The target was an allene oxide cyclase barrel-like domain-containing protein from Actinomycetes.

Target sequence: MRPRRARPVLSAVVLAAASGTAACGTNSAAAVASDPAPGCNVMDHLEEKIVAFSLNELGGPYPSLHDSATYQTRLYDSSGKQIATVYGKANIADRLPNGDLLEYSEETIELPAGTIESQGIYNVTQGQAHKWQFMPAIGTKGAYKGKMGKRSFKILKDGELLDAKIEVCPVK

Starting minibinder sequence: MILFDSLKDEVKEKLREFFGENFFQSFMFLNKKSREMIKEFIKENFSPEEAEAIIKYLEEWQRFFLEA

Computed backbone of the complex, before any changes:
């Protein structure tokens, strides 16, 4: 069987954060978006807390290719109100030539007004260096149905806390 | 060569800004339902000519990866 060529991409799992190592920084994120377009739902400056995490290691040193996890997080607005629950699955899909790991995630984001689903590949090694990561997002239910955009996140404290943004806009 | 750049850089950057920097790589790993929903989004938000070009480019990336 031939491996997928031109895919020097790989994932790491959120698993590396299972050790609970404290990260430096605050949950404050700089405003990264301009004024939202009409009809968009923009939820930014969210505090994301990891509340459940289950690791499935497939051999080799942790983290390794094809390791997987399931996880649950909660999103809070700037007033401290929980506005969403995120249910996620992730796996390490590839390793780049420089050793960076790429992670594929699938997330269901449940909010009072509906549901947003998000899936994508991102460089989890760069995410562990506290860089913003992005995945496409699609509204599937309720107020978000048919809207599309991205789900963004940045680790603030390893295994515990992230800064997050969700932005979905109507289809013309 | 099967893979060639038939899509304007401006269009690529719009898609990366909207869906995230790794959009083109992520698209190949999305489930079929999500890929179809994104294709419909593209058809509704670009001119018919540009939408066709974008979808062709995405499908060429997918075919290239499956054959490699």
């Amino acid at each position: 069987m031939r491996p997928r060529r031109a895919r020097p991409v790989l994932s790491a799992v959120v698993l590396a954060a299972a050790s609970g190592t404290a990260a430096c920084g605050t949950n404050s994120a700089a405003a990264v978006a301009s004024d939202p377009a009409p009809g968009c739902n923009v939820m930014d400056h969210l505090e994301e807390k990891i509340v459940a995490f289950s690791l499935n290691e497939l051999g080799g040193p942790y983290p390794s290719l094809h390791d997987s996890a399931t996880y649950q997080t909660r999103l809070y607005d700037s007033s401290g109100k929980q506005i969403a629950t995120v249910y996620g699955k992730a796996n390490i899909a590839d390793r780049l030539p420089n050793g960076d790991l790429l992670e594929y995630s699938e997330e269901t984001i449940e909010l009072p007004a509906g549901t947003i689903e998000s899936q994508g590949i991102y460089n989890v090694t760069q995410g562990q260096a506290h860089k913003w990561q992005f995945m496409p997002a699609i509204g599937t239910k309720g107020a978000y149905k048919g809207k599309m955009g991205k789900r963004s996140f940045k680790i603030l404290k390893d295994g515990e806390l992230l800064d997050a943004k969700i932005e979905v806009c109507p289809v013309k | 060569m099967i893979l060639f750049d038939s899509l304007k850089d401006e269009v690529k950057e719009k898609l990366r800004e909207f869906f995230g920097e790794n959009f083109f790589q992520s698209f190949m790993f999305l489930n079929k339902k999500s890929r179809e929903m994104i294709k419909e989004f593209i058809k509704e938000n670009f001119s018919p000519e540009e939408a066709e070009a974008i979808i062709k480019y995405l499908e060429e990336w997918q075919r290239f990866f499956l054959e490699a």

All structures and effects on binding described here were computed from models of the complex, not measured.

The first candidate carried two substitutions in the binder, Phe41Tyr and Glu59Asp. Phe41, in the third helix, lay against the target's Met148 and Val171, while Glu59, in the fourth, had no lasting contact. The prediction put the candidate level with the starting design, which remained the incumbent. Tyr41 kept the same partners and Asp59 found none, suggesting that the added hydroxyl was tolerated.

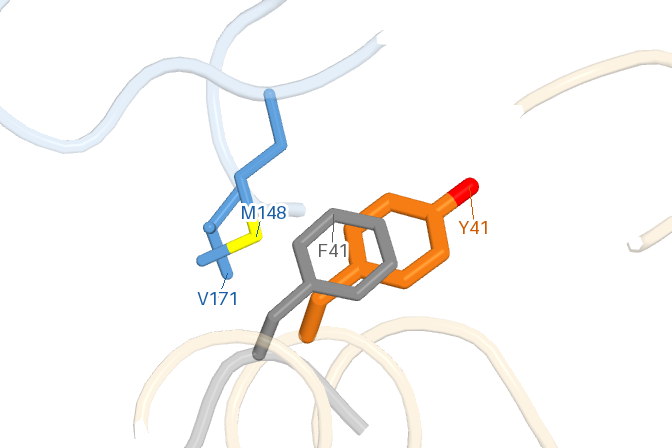
Phe41Tyr beside the target's Met148 and Val171, with the old side chain in gray, the new one in orange and target residues in blue. In every panel, a dashed line is a polar contact in that particular model; only those that persist from model to model count as bonds in the text.

Ser26Val was then combined with Ala68Asp. Ser26, in the second helix, sat against the target's Gly120 and Pro136 and hydrogen-bonded to the backbone of Ile121; the terminal Ala68 lay outside the interface. This candidate came out far behind in the prediction and could not be placed reliably on the target. Valine is branched and lacks a hydroxyl, so it may have suited this close approach poorly, although the two substitutions were not separated.

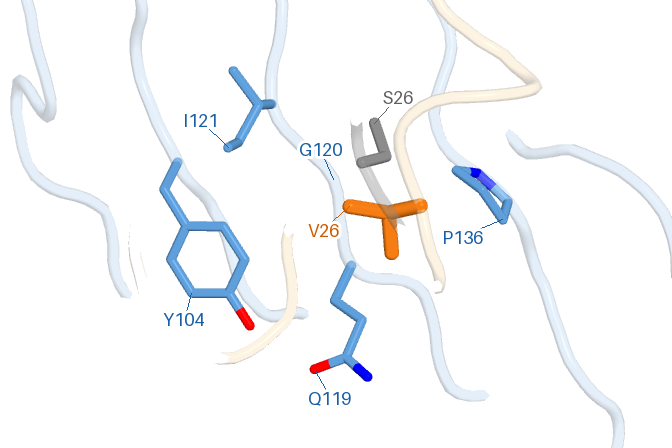
Ser26Val with the target's Tyr104, Gln119, Gly120, Ile121 and Pro136.

Another candidate paired Phe18Leu with Asn45Asp. Phe18, in the first helix, covered the target's Met148, Gly149 and Cys169, and Asn45 only grazed Val171 and Lys172. The pair was predicted to destabilize the complex severely, leaving no dependable binding mode. Either the smaller side chain at position 18 or the new charge at 45 could have been responsible.

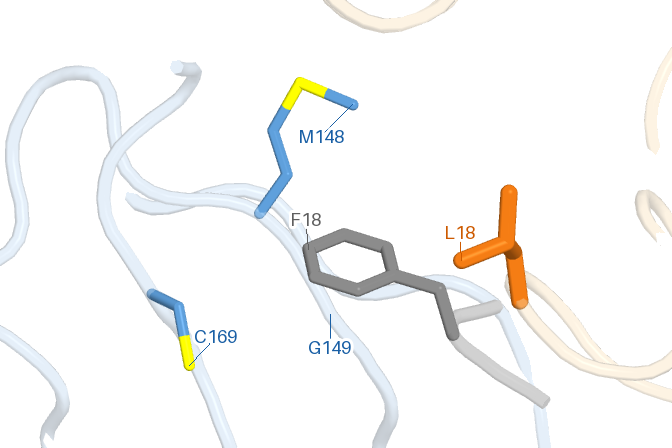
Phe18Leu with the target's Met148, Gly149 and Cys169.

Phe18Tyr, Ser26Leu and Phe41Tyr were tried together, altering the binder's contacts around the target's Gly149, Ile121 and Val171, respectively. The candidate fell far behind the incumbent, and its modelled position was uncertain. Since Tyr41 had already been tolerated, suspicion rested on the other two substitutions, particularly the leucine occupying the space of a small polar residue.

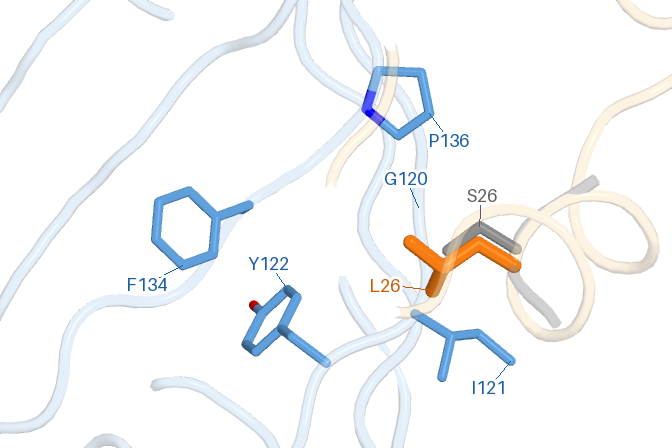
Ser26Leu, laid onto the earlier design's pose, with the target's Gly120, Ile121, Tyr122, Phe134 and Pro136.

Ser34Met, made alone, replaced a third-helix serine that hydrogen-bonded to the target's Gln119. It was predicted to stabilize the complex, and the candidate became the incumbent. Met34 lay across the target's Gln119, Pro136 and Ile138, and the binder's Lys33 gained a salt bridge to Glu117. The long, flexible side chain probably covered nonpolar strand surface that serine could not reach, outweighing the lost hydrogen bond.

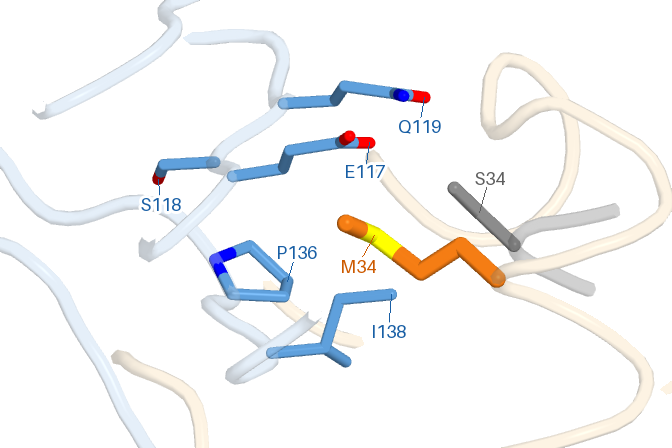
Ser34Met with the target's Glu117, Ser118, Gln119, Pro136 and Ile138.

The next candidate combined Phe18Glu, Phe19Trp and Glu44Ile. The two phenylalanines shared the target's Met148 and Gly149, with Phe19 also reaching Pro136, while Glu44 rested on Val171. The prediction placed it far behind, with no trustworthy arrangement of the chains. Putting a charge and a bulkier ring against a largely nonpolar patch was a plausible cause, though no single substitution could be blamed.

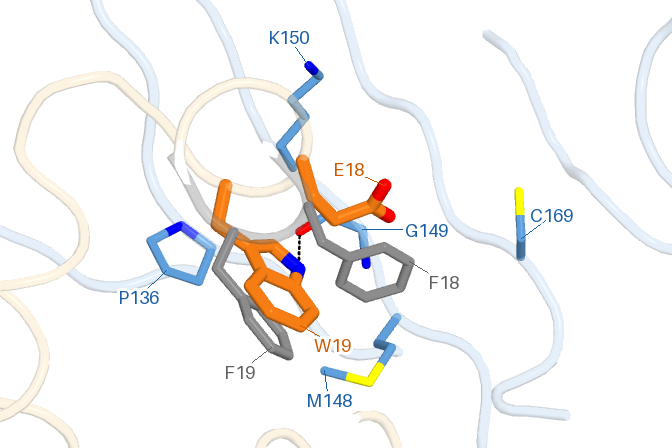
Phe19Trp and Phe18Glu with the target's Pro136, Met148, Gly149, Lys150 and Cys169.

Glu21Gln, Ser26Gln and Met34Leu followed as a group. Glu21, in a loop, touched the target's Phe134, Ser26 bonded to the Ile121 backbone, and Met34 spanned Gln119, Pro136 and Ile138. Strong destabilization was predicted, and again the binder could not be docked with confidence. Glutamine can form hydrogen bonds but is much longer than serine, so crowding at position 26 was one possibility; the shorter reach of Leu34 was another.

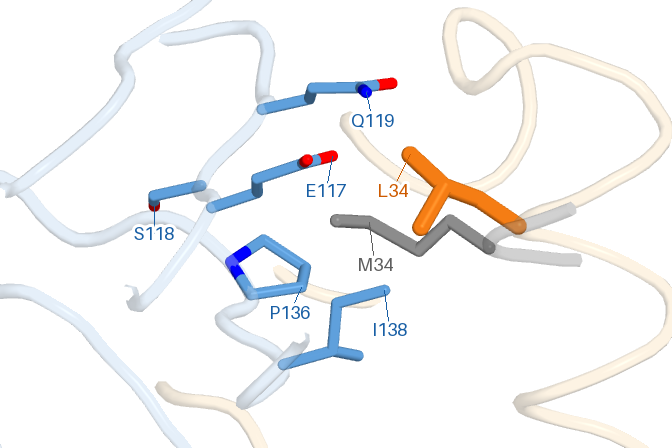
Met34Leu, laid onto the earlier design's pose, with the target's Glu117, Ser118, Gln119, Pro136 and Ile138.

Gln25Lys changed a second-helix residue that merely brushed the target's Ile121. The candidate came out far behind in the prediction and had no reliable placement. The glutamine's marginal contact did not explain so large an effect.

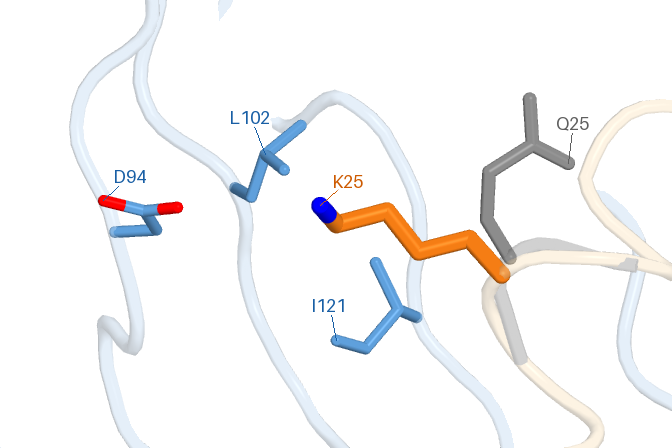
Gln25Lys with the target's Asp94, Leu102 and Ile121.

Leu30Met was then paired with Phe41Tyr. Leu30, in the loop after the second helix, leaned on the target's Gln119, and Phe41 on Met148 and Val171. This candidate came out ahead in the prediction, and both substitutions were carried forward. Met30 reached the target's Pro136, Tyr41 kept its predecessor's partners, and the binder's Phe29 gained contact with Ala93. The earlier neutral result with Tyr41 pointed toward the flexible methionine, but Met30 was never tested alone.

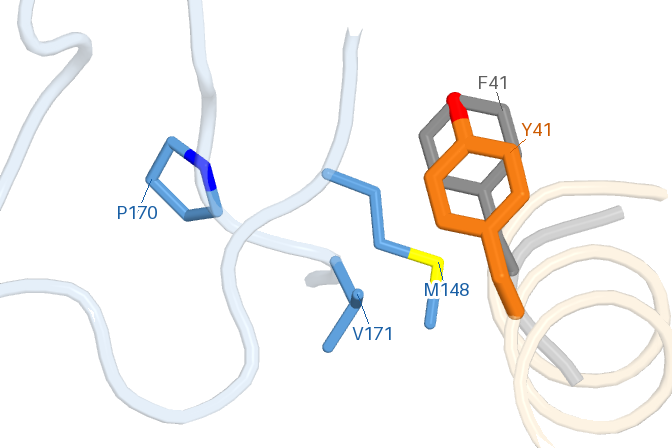
Phe41Tyr with the target's Met148, Pro170 and Val171.

Phe18Ile, Asn22Tyr and Phe29Arg were introduced at once. Phe18 covered the target's Met148, Gly149 and Cys169, and the loop residue Asn22 hydrogen-bonded to the Ile121 backbone. Phe29, in the second helix, touched Ala93, Tyr104 and Ile121, with its backbone bonded to Tyr104. The combination was predicted to stabilize the complex and became the incumbent.

The binder shifted on the target. Ile18 only skimmed the target's Phe134 and Lys150, whereas Tyr22 settled against Leu102, Ile121 and Tyr122. Arg29 gave up Ala93 but retained the other contacts, including the backbone bond. The binder's Met30 and Asn31 engaged the target's Gln119, and Met34 reached Ser118, while Phe19, Glu21 and Gln25 lost ground. The new aromatic contact may have compensated for the one removed at position 18, but the gain belonged to the combination.

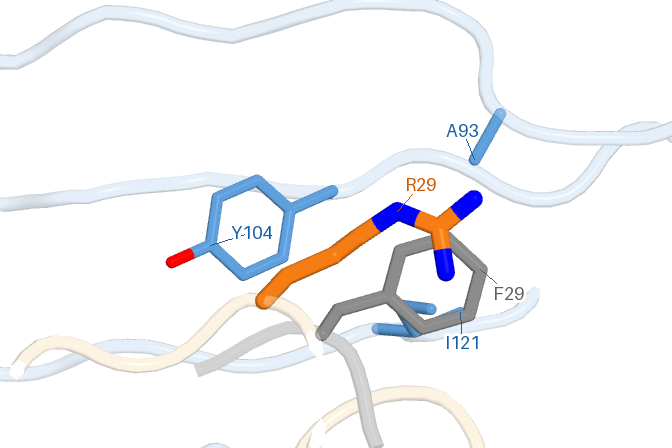
Phe29Arg with the target's Ala93, Tyr104 and Ile121.

Met37Ala truncated a third-helix side chain that touched the target's Ile138, Gly146, Met148 and Val171. The predicted stability was essentially unchanged, and the incumbent was kept. Ala37 retained only Ile138, and the binder's Met34 lost Ala137, but Lys33 gained contact with the target's Ile138 and Tyr41 with Val171. These neighbors may have made up for the missing bulk.

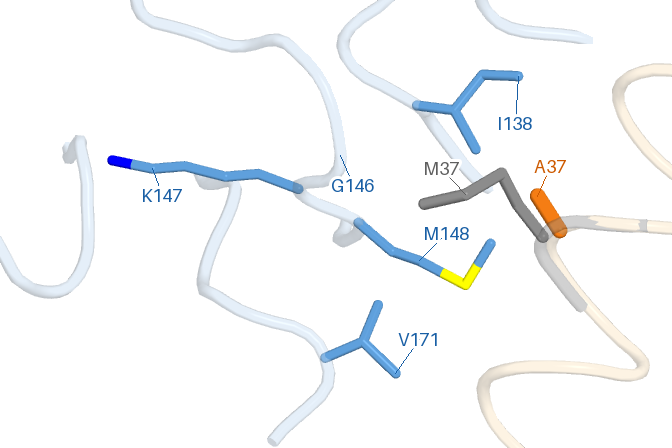
Met37Ala with the target's Ile138, Gly146, Lys147, Met148 and Val171.

Phe19Leu was combined with Gln25Lys. Phe19 lay against the target's Pro136 and Met148, and Gln25 was at the fringe of Ile121. The candidate drew level in the prediction and was not adopted. Leu19 made only glancing contacts, while Lys25 formed a salt bridge with the target's Asp94 and touched Leu102, so a loss and a gain may have cancelled. The tolerance of Lys25 here suggested that its effect depended on the surrounding sequence or the shifted pose.

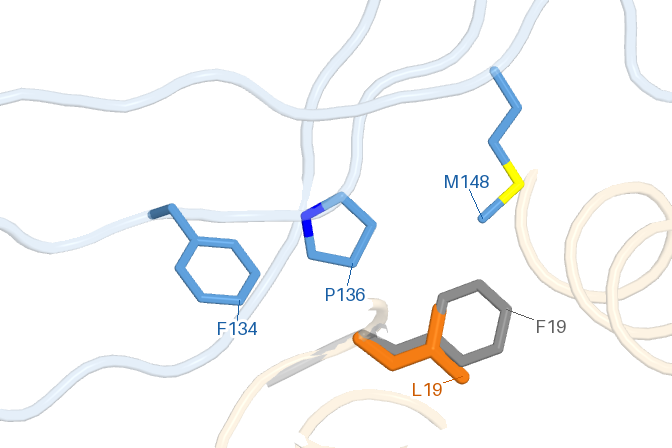
Phe19Leu with the target's Phe134, Pro136 and Met148.

Gln25Lys appeared again with Glu13Lys and Phe24Val. Neither Glu13 nor Phe24 had a persistent contact, and Gln25 just reached the target's Ile121. The prediction showed no appreciable difference, so the incumbent stood. Lys13 and Val24 stayed clear of the target, Lys25 again paired with Asp94, and the binder's Tyr22 and Lys33 picked up Leu96 and Ile138, respectively. The salt bridge apparently added little, as is common at an edge where water competes for the charges.

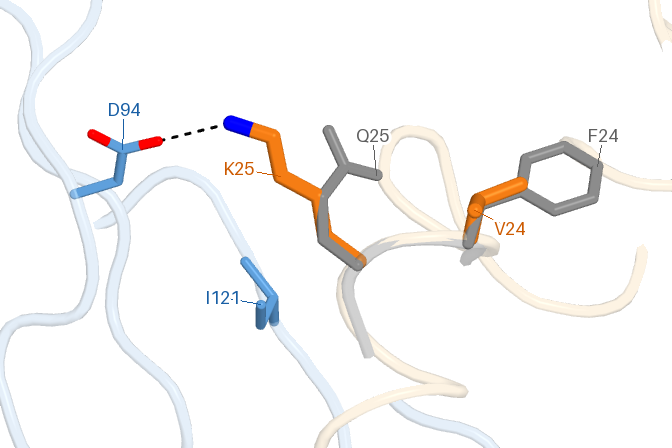
Gln25Lys and Phe24Val with the target's Asp94 and Ile121.

Lys33Asp and Tyr41Phe altered two third-helix residues, the first salt-bridged to the target's Glu117 and the second resting on Met148. The candidate came out behind in the prediction. Asp33 had no stable partner, while Phe41 touched both Met148 and Val171. The binder's Gln25 and Ser26 gained contacts, but Asn31 lost its hydrogen bond to the target's Gln119, and Met34 and Met37 lost some coverage. Because the two rings at position 41 had earlier seemed interchangeable, the likelier cause was the negative charge placed near Glu117.

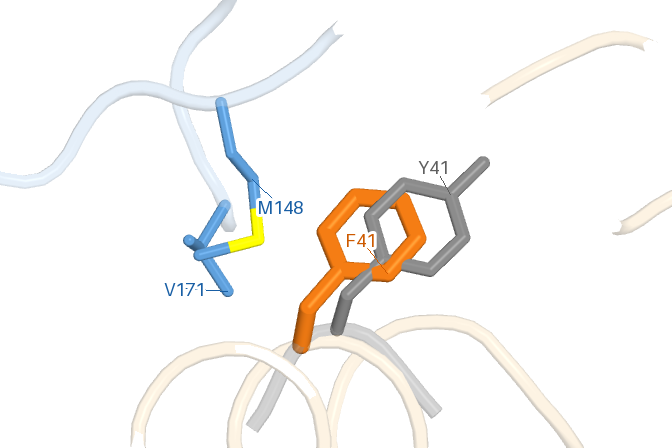
Tyr41Phe with the target's Met148 and Val171.

Ser26Ile was made alone, at a serine that now nestled against the target's Gly120 and Ile121. It was predicted to destabilize the complex greatly. Ile26 kept those partners and added Tyr104, but the binder's Arg29 lost its backbone bond to Tyr104 and its contact with Ile121, and Phe19 left Pro136. The larger side chain probably wedged the helix away from the strand, an explanation also consistent with the valine, leucine and glutamine candidates.

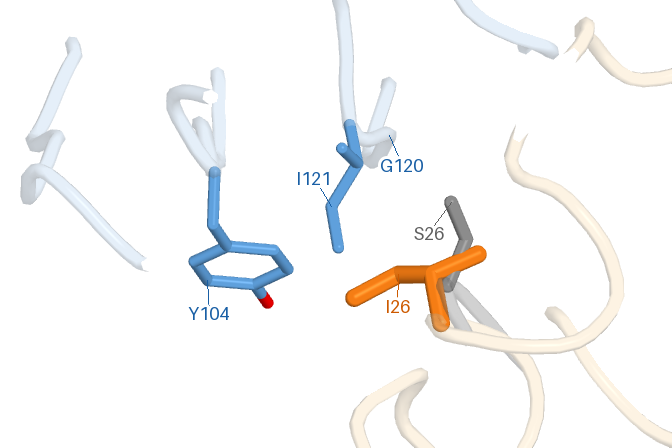
Ser26Ile with the target's Tyr104, Gly120 and Ile121.

Met34Leu, Tyr41Val and Glu44Tyr reworked the third helix. Met34 spanned the target's Ser118, Gln119, Pro136, Ala137 and Ile138, Tyr41 touched Met148, and Glu44 lay along Val171 and Lys172. The prediction left this candidate far behind. Val41 contacted Met148 and Val171, and Tyr44 kept the old partners and bonded to the Lys172 backbone, but Leu34 held only Gln119 and Ile138. The binder also lost the Lys33 salt bridge, the Asn31 hydrogen bond and the contact of Phe19 with the target's Pro136. Branched leucine may have fitted the strands less well than methionine, although its effect was not isolated.

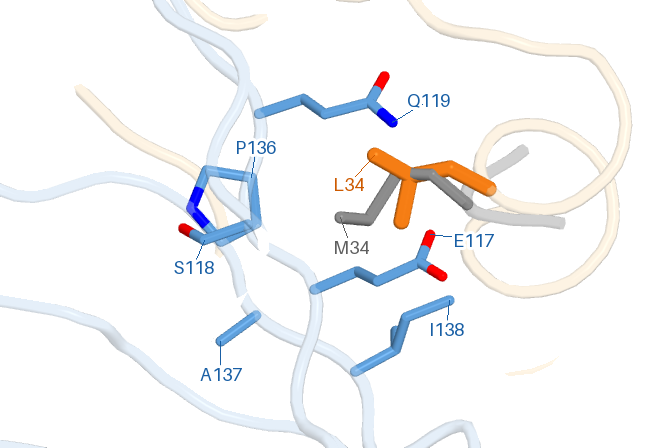
Met34Leu with the target's Glu117, Ser118, Gln119, Pro136, Ala137 and Ile138.

Tyr22His changed the loop residue lying against the target's Leu102, Ile121 and Tyr122. The two designs were about even in the prediction, and the incumbent was retained. His22 kept Leu102 and Ile121 but not Tyr122, and the binder's Gln25 gained a hydrogen bond to the target's Asp94. A smaller ring thus seemed sufficient.

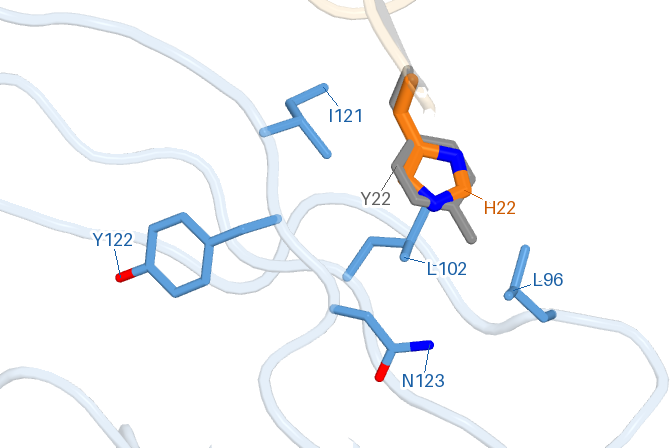
Tyr22His with the target's Leu96, Leu102, Ile121, Tyr122 and Asn123.

The best design overall carried Phe18Ile, Asn22Tyr, Phe29Arg, Leu30Met, Ser34Met and Phe41Tyr. It came out far ahead of the starting design in the prediction, with a confidently modelled interface.

Final sequence: MILFDSLKDEVKEKLREIFGEYFFQSFMRMNKKMREMIKEYIKENFSPEEAEAIIKYLEEWQRFFLEA

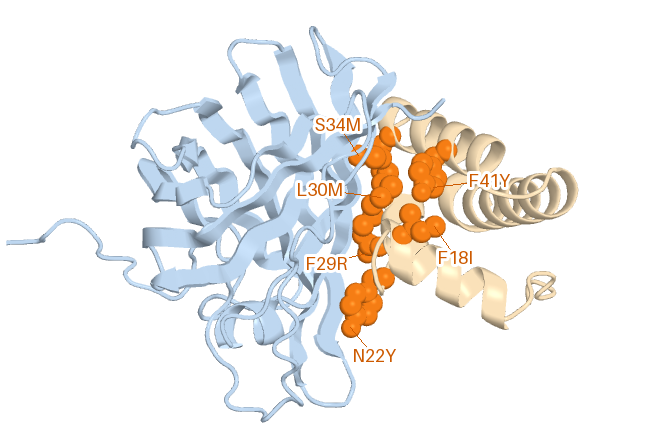
The final complex, with the target in pale blue, the binder in pale orange and side chains differing from the start as orange spheres.

Taken together, the predictions favored a binder that lay close against the target's strands around Gln119 to Ile121 and Pro136 to Ile138. The clearest preferences were a small serine at binder position 26, facing the target's Gly120, and a long, flexible methionine at 34, reaching from Ser118 to Ile138. Support was less direct for methionine at 30 over Pro136, a tyrosine or histidine ring at 22 against Leu102 and Ile121, and lysine at 33 opposite Glu117. The binder's Arg29 and Asn31 supplied hydrogen bonds to the target's Tyr104 and Gln119.

Around the target's Met148 and Val171, the favored design used nonpolar or aromatic side chains at positions 19, 37, 38 and 41, with Glu40 pairing with Lys172 and Glu44 alongside. This region allowed some latitude, including alanine at 37. The predictions argued most firmly against enlarging position 26 and, more tentatively, against leucine at 34 or a negative charge at 33. Added contacts at the rim offered little, and they were no substitute for keeping the central ones intact.